# Side-chain requirements for a nanobody against thiopurine S-methyltransferase

A surface that mixes proline rings and leucines with charged side chains and exposed backbone poses a double problem: a binder must cover the nonpolar groups without leaving the polar ones short of partners. The site studied here, on thiopurine S-methyltransferase from Myxococcota, was of this kind.

Target sequence: MQPDFWKSRWAEGKIGFHEGRPNESLVAHFEVLREARRVFVPLCGKSEDLAYLASQGLEVVGVELVEDAVKAFFAEHGLDAQVTKKGVLTAYRAAGITIFAGDFFAVTPTDVGEVDAFYDRAALIALPPVLREKYVAHVKALAKRGLLITLEYPQEQLDGPPFAVMKDEVQKHYPGAKELGQNKATGPRLEPLGAVERVYAVG

Starting nanobody: QVQLVESGGGLVQAGGSLRLSCAASGSPLSKYVSGWYRQAPGKQRELVAAIDLGGELRYADSVKGRFTLSRDNAKNTVYLQMNSLKPEDTAVYYCNVFRSGDYWGQGTQVTVSS

Predicted structure:
Amino acid sequence: MQPDFWKSRWAEGKIGFHEGRPNESLVAHFEVLREARRVFVPLCGKSEDLAYLASQGLEVVGVELVEDAVKAFFAEHGLDAQVTKKGVLTAYRAAGITIFAGDFFAVTPTDVGEVDAFYDRAALIALPPVLREKYVAHVKALAKRGLLITLEYPQEQLDGPPFAVMKDEVQKHYPGAKELGQNKATGPRLEPLGAVERVYAVG
Amino acid sequence: QVQLVESGGGLVQAGGSLRLSCAASGSPLSKYVSGWYRQAPGKQRELVAAIDLGGELRYADSVKGRFTLSRDNAKNTVYLQMNSLKPEDTAVYYCNVFRSGDYWGQGTQVTVSS
Repeated sequence: MQPDFWKSRWAEGKIGFHEGRPNESLVAHFEVLREARRVFVPLCGKSEDLAYLASQGLEVVGVELVEDAVKAFFAEHGLDAQVTKKGVLTAYRAAGITIFAGDFFAVTPTDVGEVDAFYDRAALIALPPVLREKYVAHVKALAKRGLLITLEYPQEQLDGPPFAVMKDEVQKHYPGAKELGQNKATGPRLEPLGAVERVYAVG
Repeated sequence: QVQLVESGGGLVQAGGSLRLSCAASGSPLSKYVSGWYRQAPGKQRELVAAIDLGGELRYADSVKGRFTLSRDNAKNTVYLQMNSLKPEDTAVYYCNVFRSGDYWGQGTQVTVSS
């Protein structure tokens, strides 16, 4: 019997210790993703959100350009990832999480497989405006619905990244996006701005 | 580039007051979001108070009503008036400004004894 490795770490408070806590809005709105079997996480870094998603029973497929961040994620969780070359990408897999190290735009539907949803946090808002349309088009090619978390603040207050992505821009990218909630954004740069984190179901 | 110099820290008895100053050089403070952060031993750095480009003030819940942030543009200085100090306010206090860059002072120790 292999009880879920991530469930145990979540129950013991081990998720979030190495790079912070899972995102509060993800935890609060996980129901949007509950019926998914397999979730795609673009520009994931070594985010503890990956571990949280896995702890809830989902297969997780992430993409991260910085290979050292991918290695750090598995090492910090005490996992020996299986490493496989996939053309210009390198796949790291352990414990129900696969992270492709490489260029997000090089990832194909064949690479990620059949995903039921995507989780976009710290990805769309990491991109300057000129890249967002191309990014969103690529995400839509990989998954048809998802949970999106954005930031709102007057853009003149902070040059970014992270950038502000306001409600009308979200509707432009994802027509029919449904607002699920908001929270005060946390962190040393966002709290001084009174920034708002906003959560959407898209697709 | 912006240089920040904090002053005004020290040892004070509970219930007392201190006034922290952060003098900036290299650029006007009015072009940045400015604030004070603190870090107690073994804890994460946290926001204490900030003033944004529009002049709106924000305070951590733990200090509301006791601390007052102000900015003097003529002196290019931001202040933190700390009243009714408690032992849990003991920390290193850091001045920070940001917008296109992110600049920190070296910190000033505030110690509140009972």

All structures and effects described here came from a structure prediction model rather than from measurement, and real binding may differ. Residues were numbered sequentially along each chain, not by an antibody scheme, so every position cited above 150 belongs to the target and the rest to the binder.

The site comprised two target segments, Glu156 to Asp159 and Gly187 to Gly194. The starting nanobody met them with its three complementarity-determining regions (CDRs) and framework residues Tyr37 and Leu47. Each candidate was made from, and compared with, the best design so far, termed the parent.

(1) The predicted effect of F98R was, in short, far worse binding. In the parent, Phe98 of CDR3 lay against the target's Leu158, Arg189, Pro192 and Leu193, whereas the candidate could not be placed reliably. Arginine probably suited this position poorly because it brought a positive charge into a largely nonpolar patch beside another arginine.

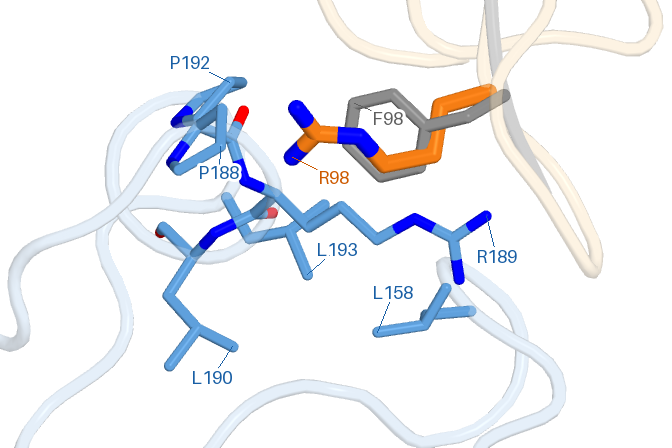
F98R is laid onto the parent's pose, with the old side chain in gray, the new one in orange, and target residues including Leu158, Arg189, Pro192 and Leu193 in blue. These views use one predicted model apiece and draw its polar contacts as dashes; a bond that most other predictions lack is treated as absent in the text.

(2) As a variant of the parent, D102K was predicted to be a much weaker binder. Asp102 of CDR3 had formed a salt bridge with the target's Arg189, and no dependable complex emerged with lysine. Reversing the charge presumably turned an attraction into a repulsion.

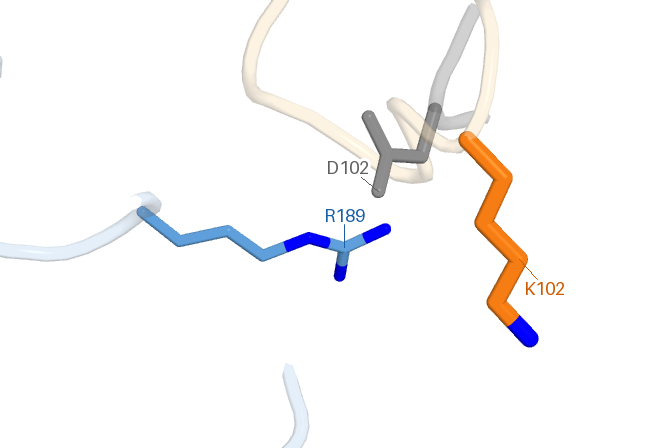
D102K is overlaid on the parent's pose beside target Arg189.

(3) Introducing G101F/D102G into CDR3 gave far looser modelled binding. Gly101 had only grazed the target's Arg189, while Asp102 had paired with it; the candidate's position was uncertain. Loss of the carboxylate was a plausible cause, but could not be separated from the added bulk at position 101.

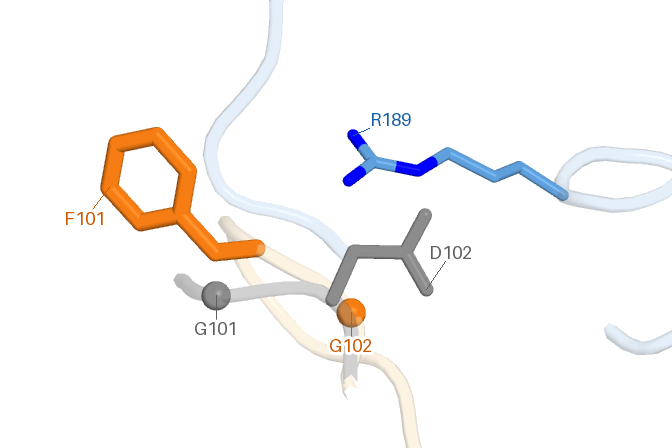
G101F/D102G is superimposed on the parent's pose near target Arg189.

(4) The D52R/S100T candidate gained predicted affinity and became the parent. In CDR2, Asp52 had rested against the target's Gln157, whereas Arg52 lightly brushed Pro154, Gln157, Pro192 and Leu193. In CDR3, Thr100, larger by a methyl group, packed against Asp159, which serine had scarcely reached. The binder's Val33 also shifted from Leu193 to Gln157, and its Arg58 from Leu193 and Gly194 to Pro192. Closer packing or a more positive charge near the site's acidic residues may have helped, but neither substitution was tested alone.

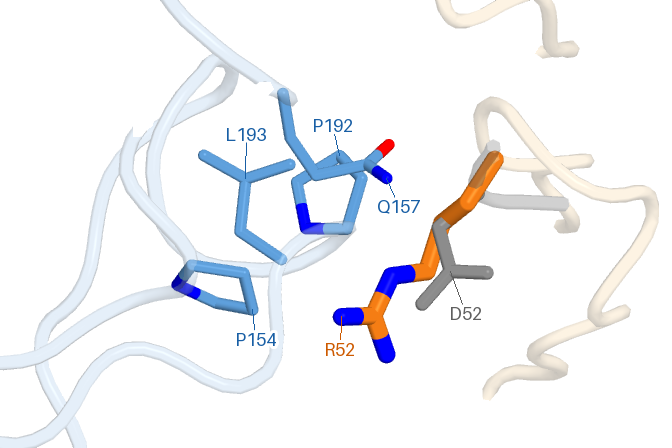
D52R is shown with target Pro154, Gln157, Pro192 and Leu193.

(5) The R58K form was expected to grip the target about as tightly as the parent, and was not carried forward. Arg58 of CDR2 had packed against the target's Pro192 and hydrogen-bonded to its backbone, while the shorter lysine made only glancing contact with Glu191 and Pro192. Those arginine contacts therefore seemed dispensable, at least with the positive charge retained.

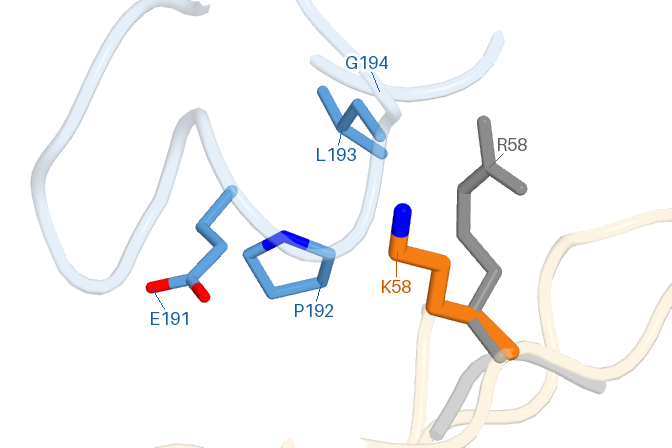
R58K appears beside target residues Glu191 to Gly194.

(6) When V33I/F98P was introduced, predicted binding was severely weakened. Val33 of CDR1 had contacted the target's Gln157, and Phe98 had spanned both target segments; the candidate had no credible placement. Proline removes the aromatic ring and constrains the backbone, either of which could have disturbed CDR3, although crowding by isoleucine could not be excluded.

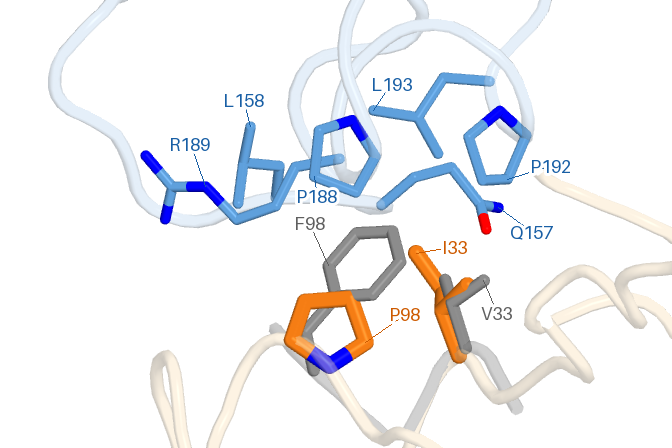
V33I/F98P is laid onto the parent's pose among target Gln157, Leu158, Pro188, Arg189, Pro192 and Leu193.

(7) For N96Y, the prediction was, in a word, better. Asn96 of CDR3 had made no consistent contact, but tyrosine reached the target's Pro188 and Arg189. Aromatic rings pack well against proline and arginine, and this gain apparently outweighed the loss of the hydrogen bond from the binder's Arg58 to Pro192. The candidate became the parent, now carrying D52R/N96Y/S100T.

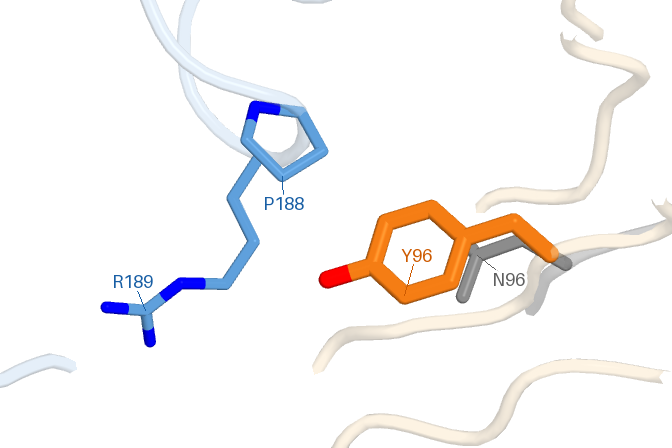
N96Y is shown with target Pro188 and Arg189.

(8) R52N/R99K was computed to be about as effective a binder as the parent, which was retained. In that parent, Arg52 hydrogen-bonded to the backbone of the target's Pro192 and lay against Leu193; Asn52 contacted Gln157 instead. In CDR3, Lys99 kept the salt bridge and backbone-to-backbone hydrogen bond that Arg99 had made with Asp159, but lost the bond to the Glu156 backbone. The binder's Arg58 regained its hydrogen bond to Pro192, perhaps offsetting these losses.

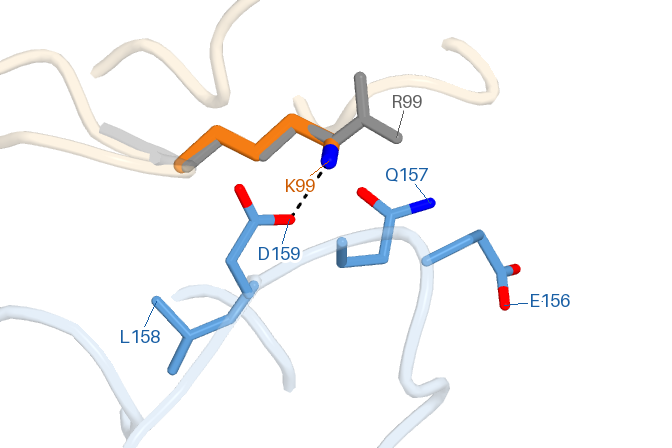
R99K appears alongside target residues Glu156 to Asp159.

(9) Introducing F98N produced much looser predicted binding. Asparagine exchanged the ring's packing against the target's Leu158, Arg189, Pro192 and Leu193 for a hydrogen bond to the Arg189 backbone. Among other rearrangements, the binder's Arg52 lost its bond to Pro192, and Tyr96 gave up packing against Arg189 while bonding to the Pro188 backbone. New polar contacts seemed a poor replacement for a broad nonpolar surface.

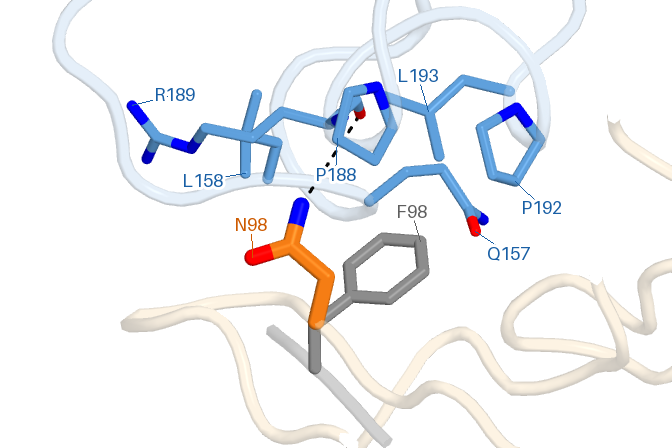
F98N is shown among target Gln157, Leu158, Pro188, Arg189, Pro192 and Leu193.

(10) The A50L/F98G candidate lost a great deal of predicted affinity. Ala50 of CDR2 had just reached the target's Pro192, which Phe98 also covered, and the candidate yielded no trustworthy complex. Removal of the ring fitted the earlier losses at position 98, though leucine might also have been too large for the space beside Pro192.

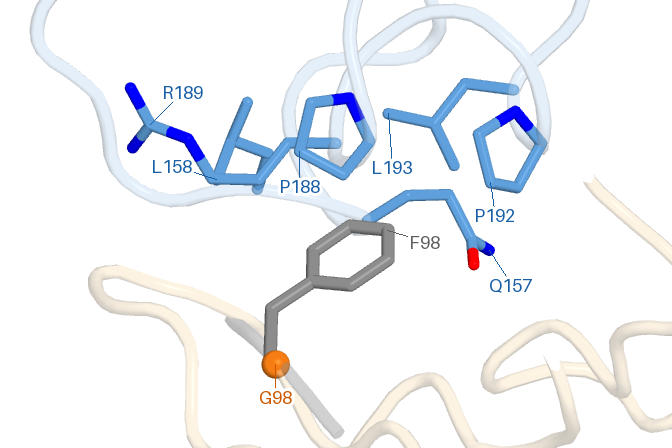
F98G is overlaid on the parent's pose with target residues including Leu158, Arg189, Pro192 and Leu193.

(11) The R52I/R58H form gripped the target far less tightly in the model. Both CDR2 arginines had engaged the target's Pro192, one through a hydrogen bond and the other through packing, and the contacts of their replacements could not be established. Losing two long, charged side chains together may have been too costly, but their shares were unresolved.

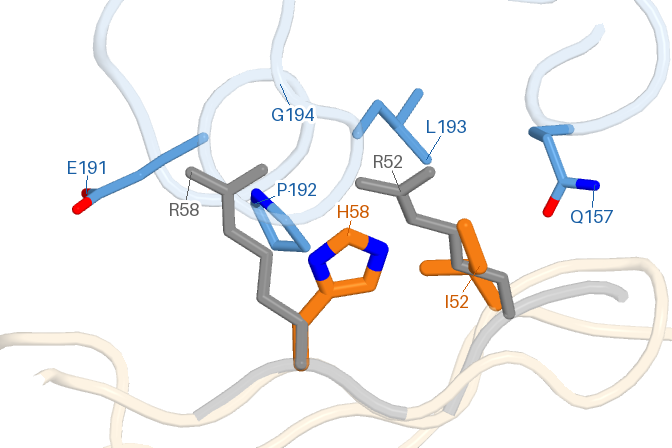
R52I/R58H is superimposed on the parent's pose near target Gln157 and Glu191 to Gly194.

(12) When R52F was introduced alone, computed binding was greatly weakened. The candidate had no well-defined placement, and a phenyl ring cannot reproduce the hydrogen bond from Arg52 to the target's Pro192 backbone. That bond was unlikely to be the whole explanation, since Asn52 had been tolerated without it in candidate 8. More probably, the position favored polar side chains and accommodated a rigid hydrophobic ring poorly.

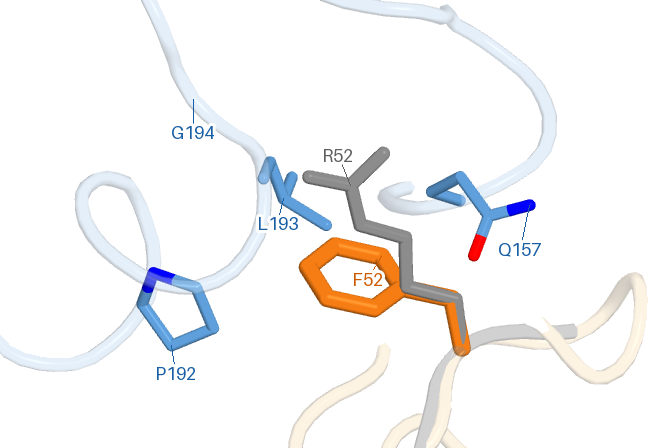
R52F is laid onto the parent's pose beside target Gln157, Pro192, Leu193 and Gly194.

(13) The computed verdict on Y96T was, simply, far worse. Tyrosine had lain against the target's Pro188 and Arg189, whereas threonine, like the original asparagine, made no lasting contact. A short side chain apparently could not bridge the gap from this position.

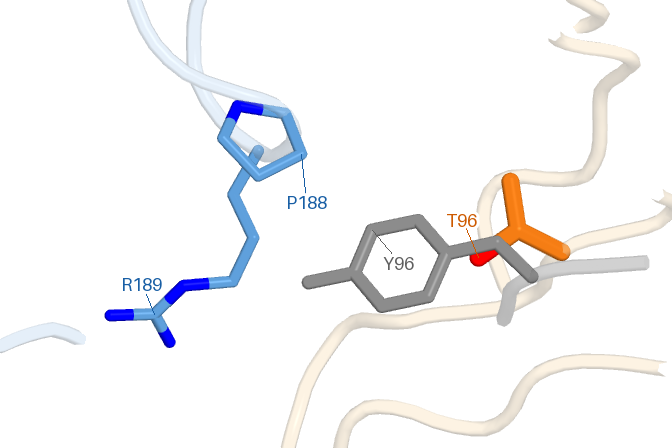
Y96T appears with target Pro188 and Arg189.

(14) Relative to the parent, Y96G/R99L was predicted to be a far weaker binder. Gly96 lost the packing against the target's Pro188 and Arg189. Leu99 rested against Asp159 and bonded to Arg189 through its own backbone, but lacked arginine's salt bridge to Asp159 and the hydrogen bonds to Glu156 and Asp159. The binder's Phe98 also left Leu158 and Pro192 for Pro188. Either the missing ring or the lost polar contacts could have been responsible.

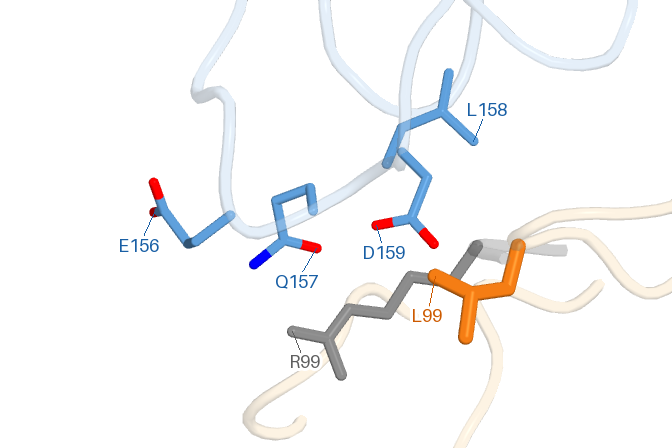
R99L is shown beside target residues Glu156 to Asp159.

(15) Introducing R58K/Y96F gave tighter predicted binding, and both substitutions were kept. Lys58 packed against the target's Pro192 as arginine had, while Phe96 contacted Pro192 in place of Pro188 and Arg189. The binder's Phe98 moved the opposite way, releasing Leu158, Pro192 and Leu193 and gaining Pro188, and Arg99 added packing against Gln157 and Leu158. Removing the hydroxyl may have let the two rings settle more favorably. R58K alone had been neutral, but in an earlier parent, so the gain could not be assigned firmly to Y96F.

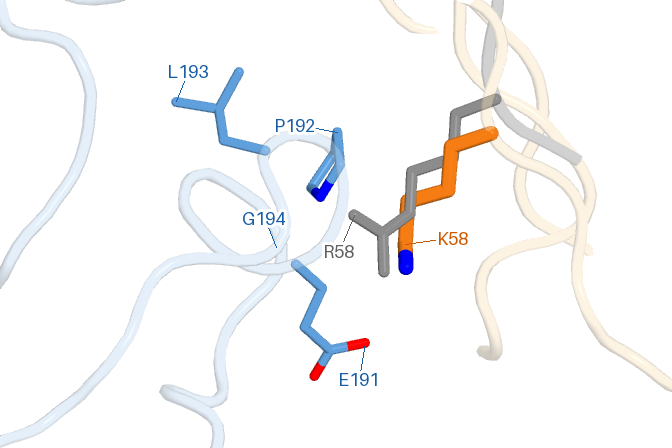
R58K is shown with target Glu191, Pro192, Leu193 and Gly194.

Candidate 15 was the best design overall. It differed from the starting nanobody by D52R/R58K/N96F/S100T and was predicted to bind far better, with a confidently modelled interface.

Final sequence: QVQLVESGGGLVQAGGSLRLSCAASGSPLSKYVSGWYRQAPGKQRELVAAIRLGGELKYADSVKGRFTLSRDNAKNTVYLQMNSLKPEDTAVYYCFVFRTGDYWGQGTQVTVSS

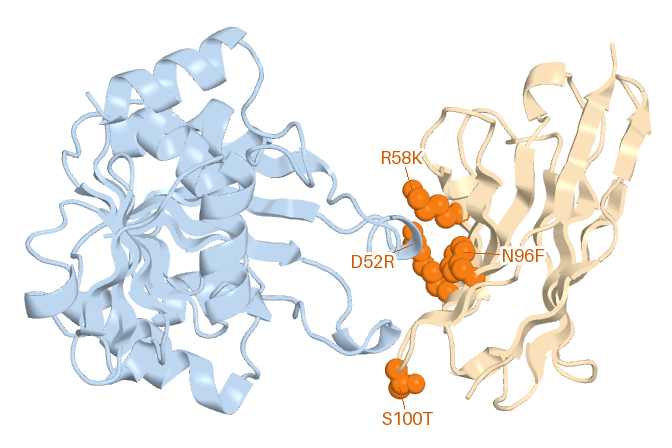
The whole final complex is shown with the target in pale blue, the binder in pale orange, and the side chains that differ from the start as orange spheres.

Taken together, the predictions favored aromatic side chains at binder positions 96 and 98, covering the target's Pro188, Arg189 and Pro192. Phenylalanine or tyrosine served at 96, while every candidate lacking Phe98 fared far worse. Around these rings they favored complementary charges: aspartate at 102, paired with the target's Arg189, and arginine or lysine at 99, near Asp159, although position 99 was never varied alone.

In CDR2, the predictions favored a polar residue at 52, where the final arginine bonded to the backbone of the target's Pro192 and Leu193, and accepted either arginine or lysine at 58. Thr100 added packing against Asp159, though its benefit was not isolated. The binder's Tyr37, Leu47, Leu53 and Trp104 also contacted the site but went untested. The changes to avoid, by these predictions, were replacing either ring with a small or charged side chain, placing a positive charge at 102, and putting a bulky hydrophobic group at 52.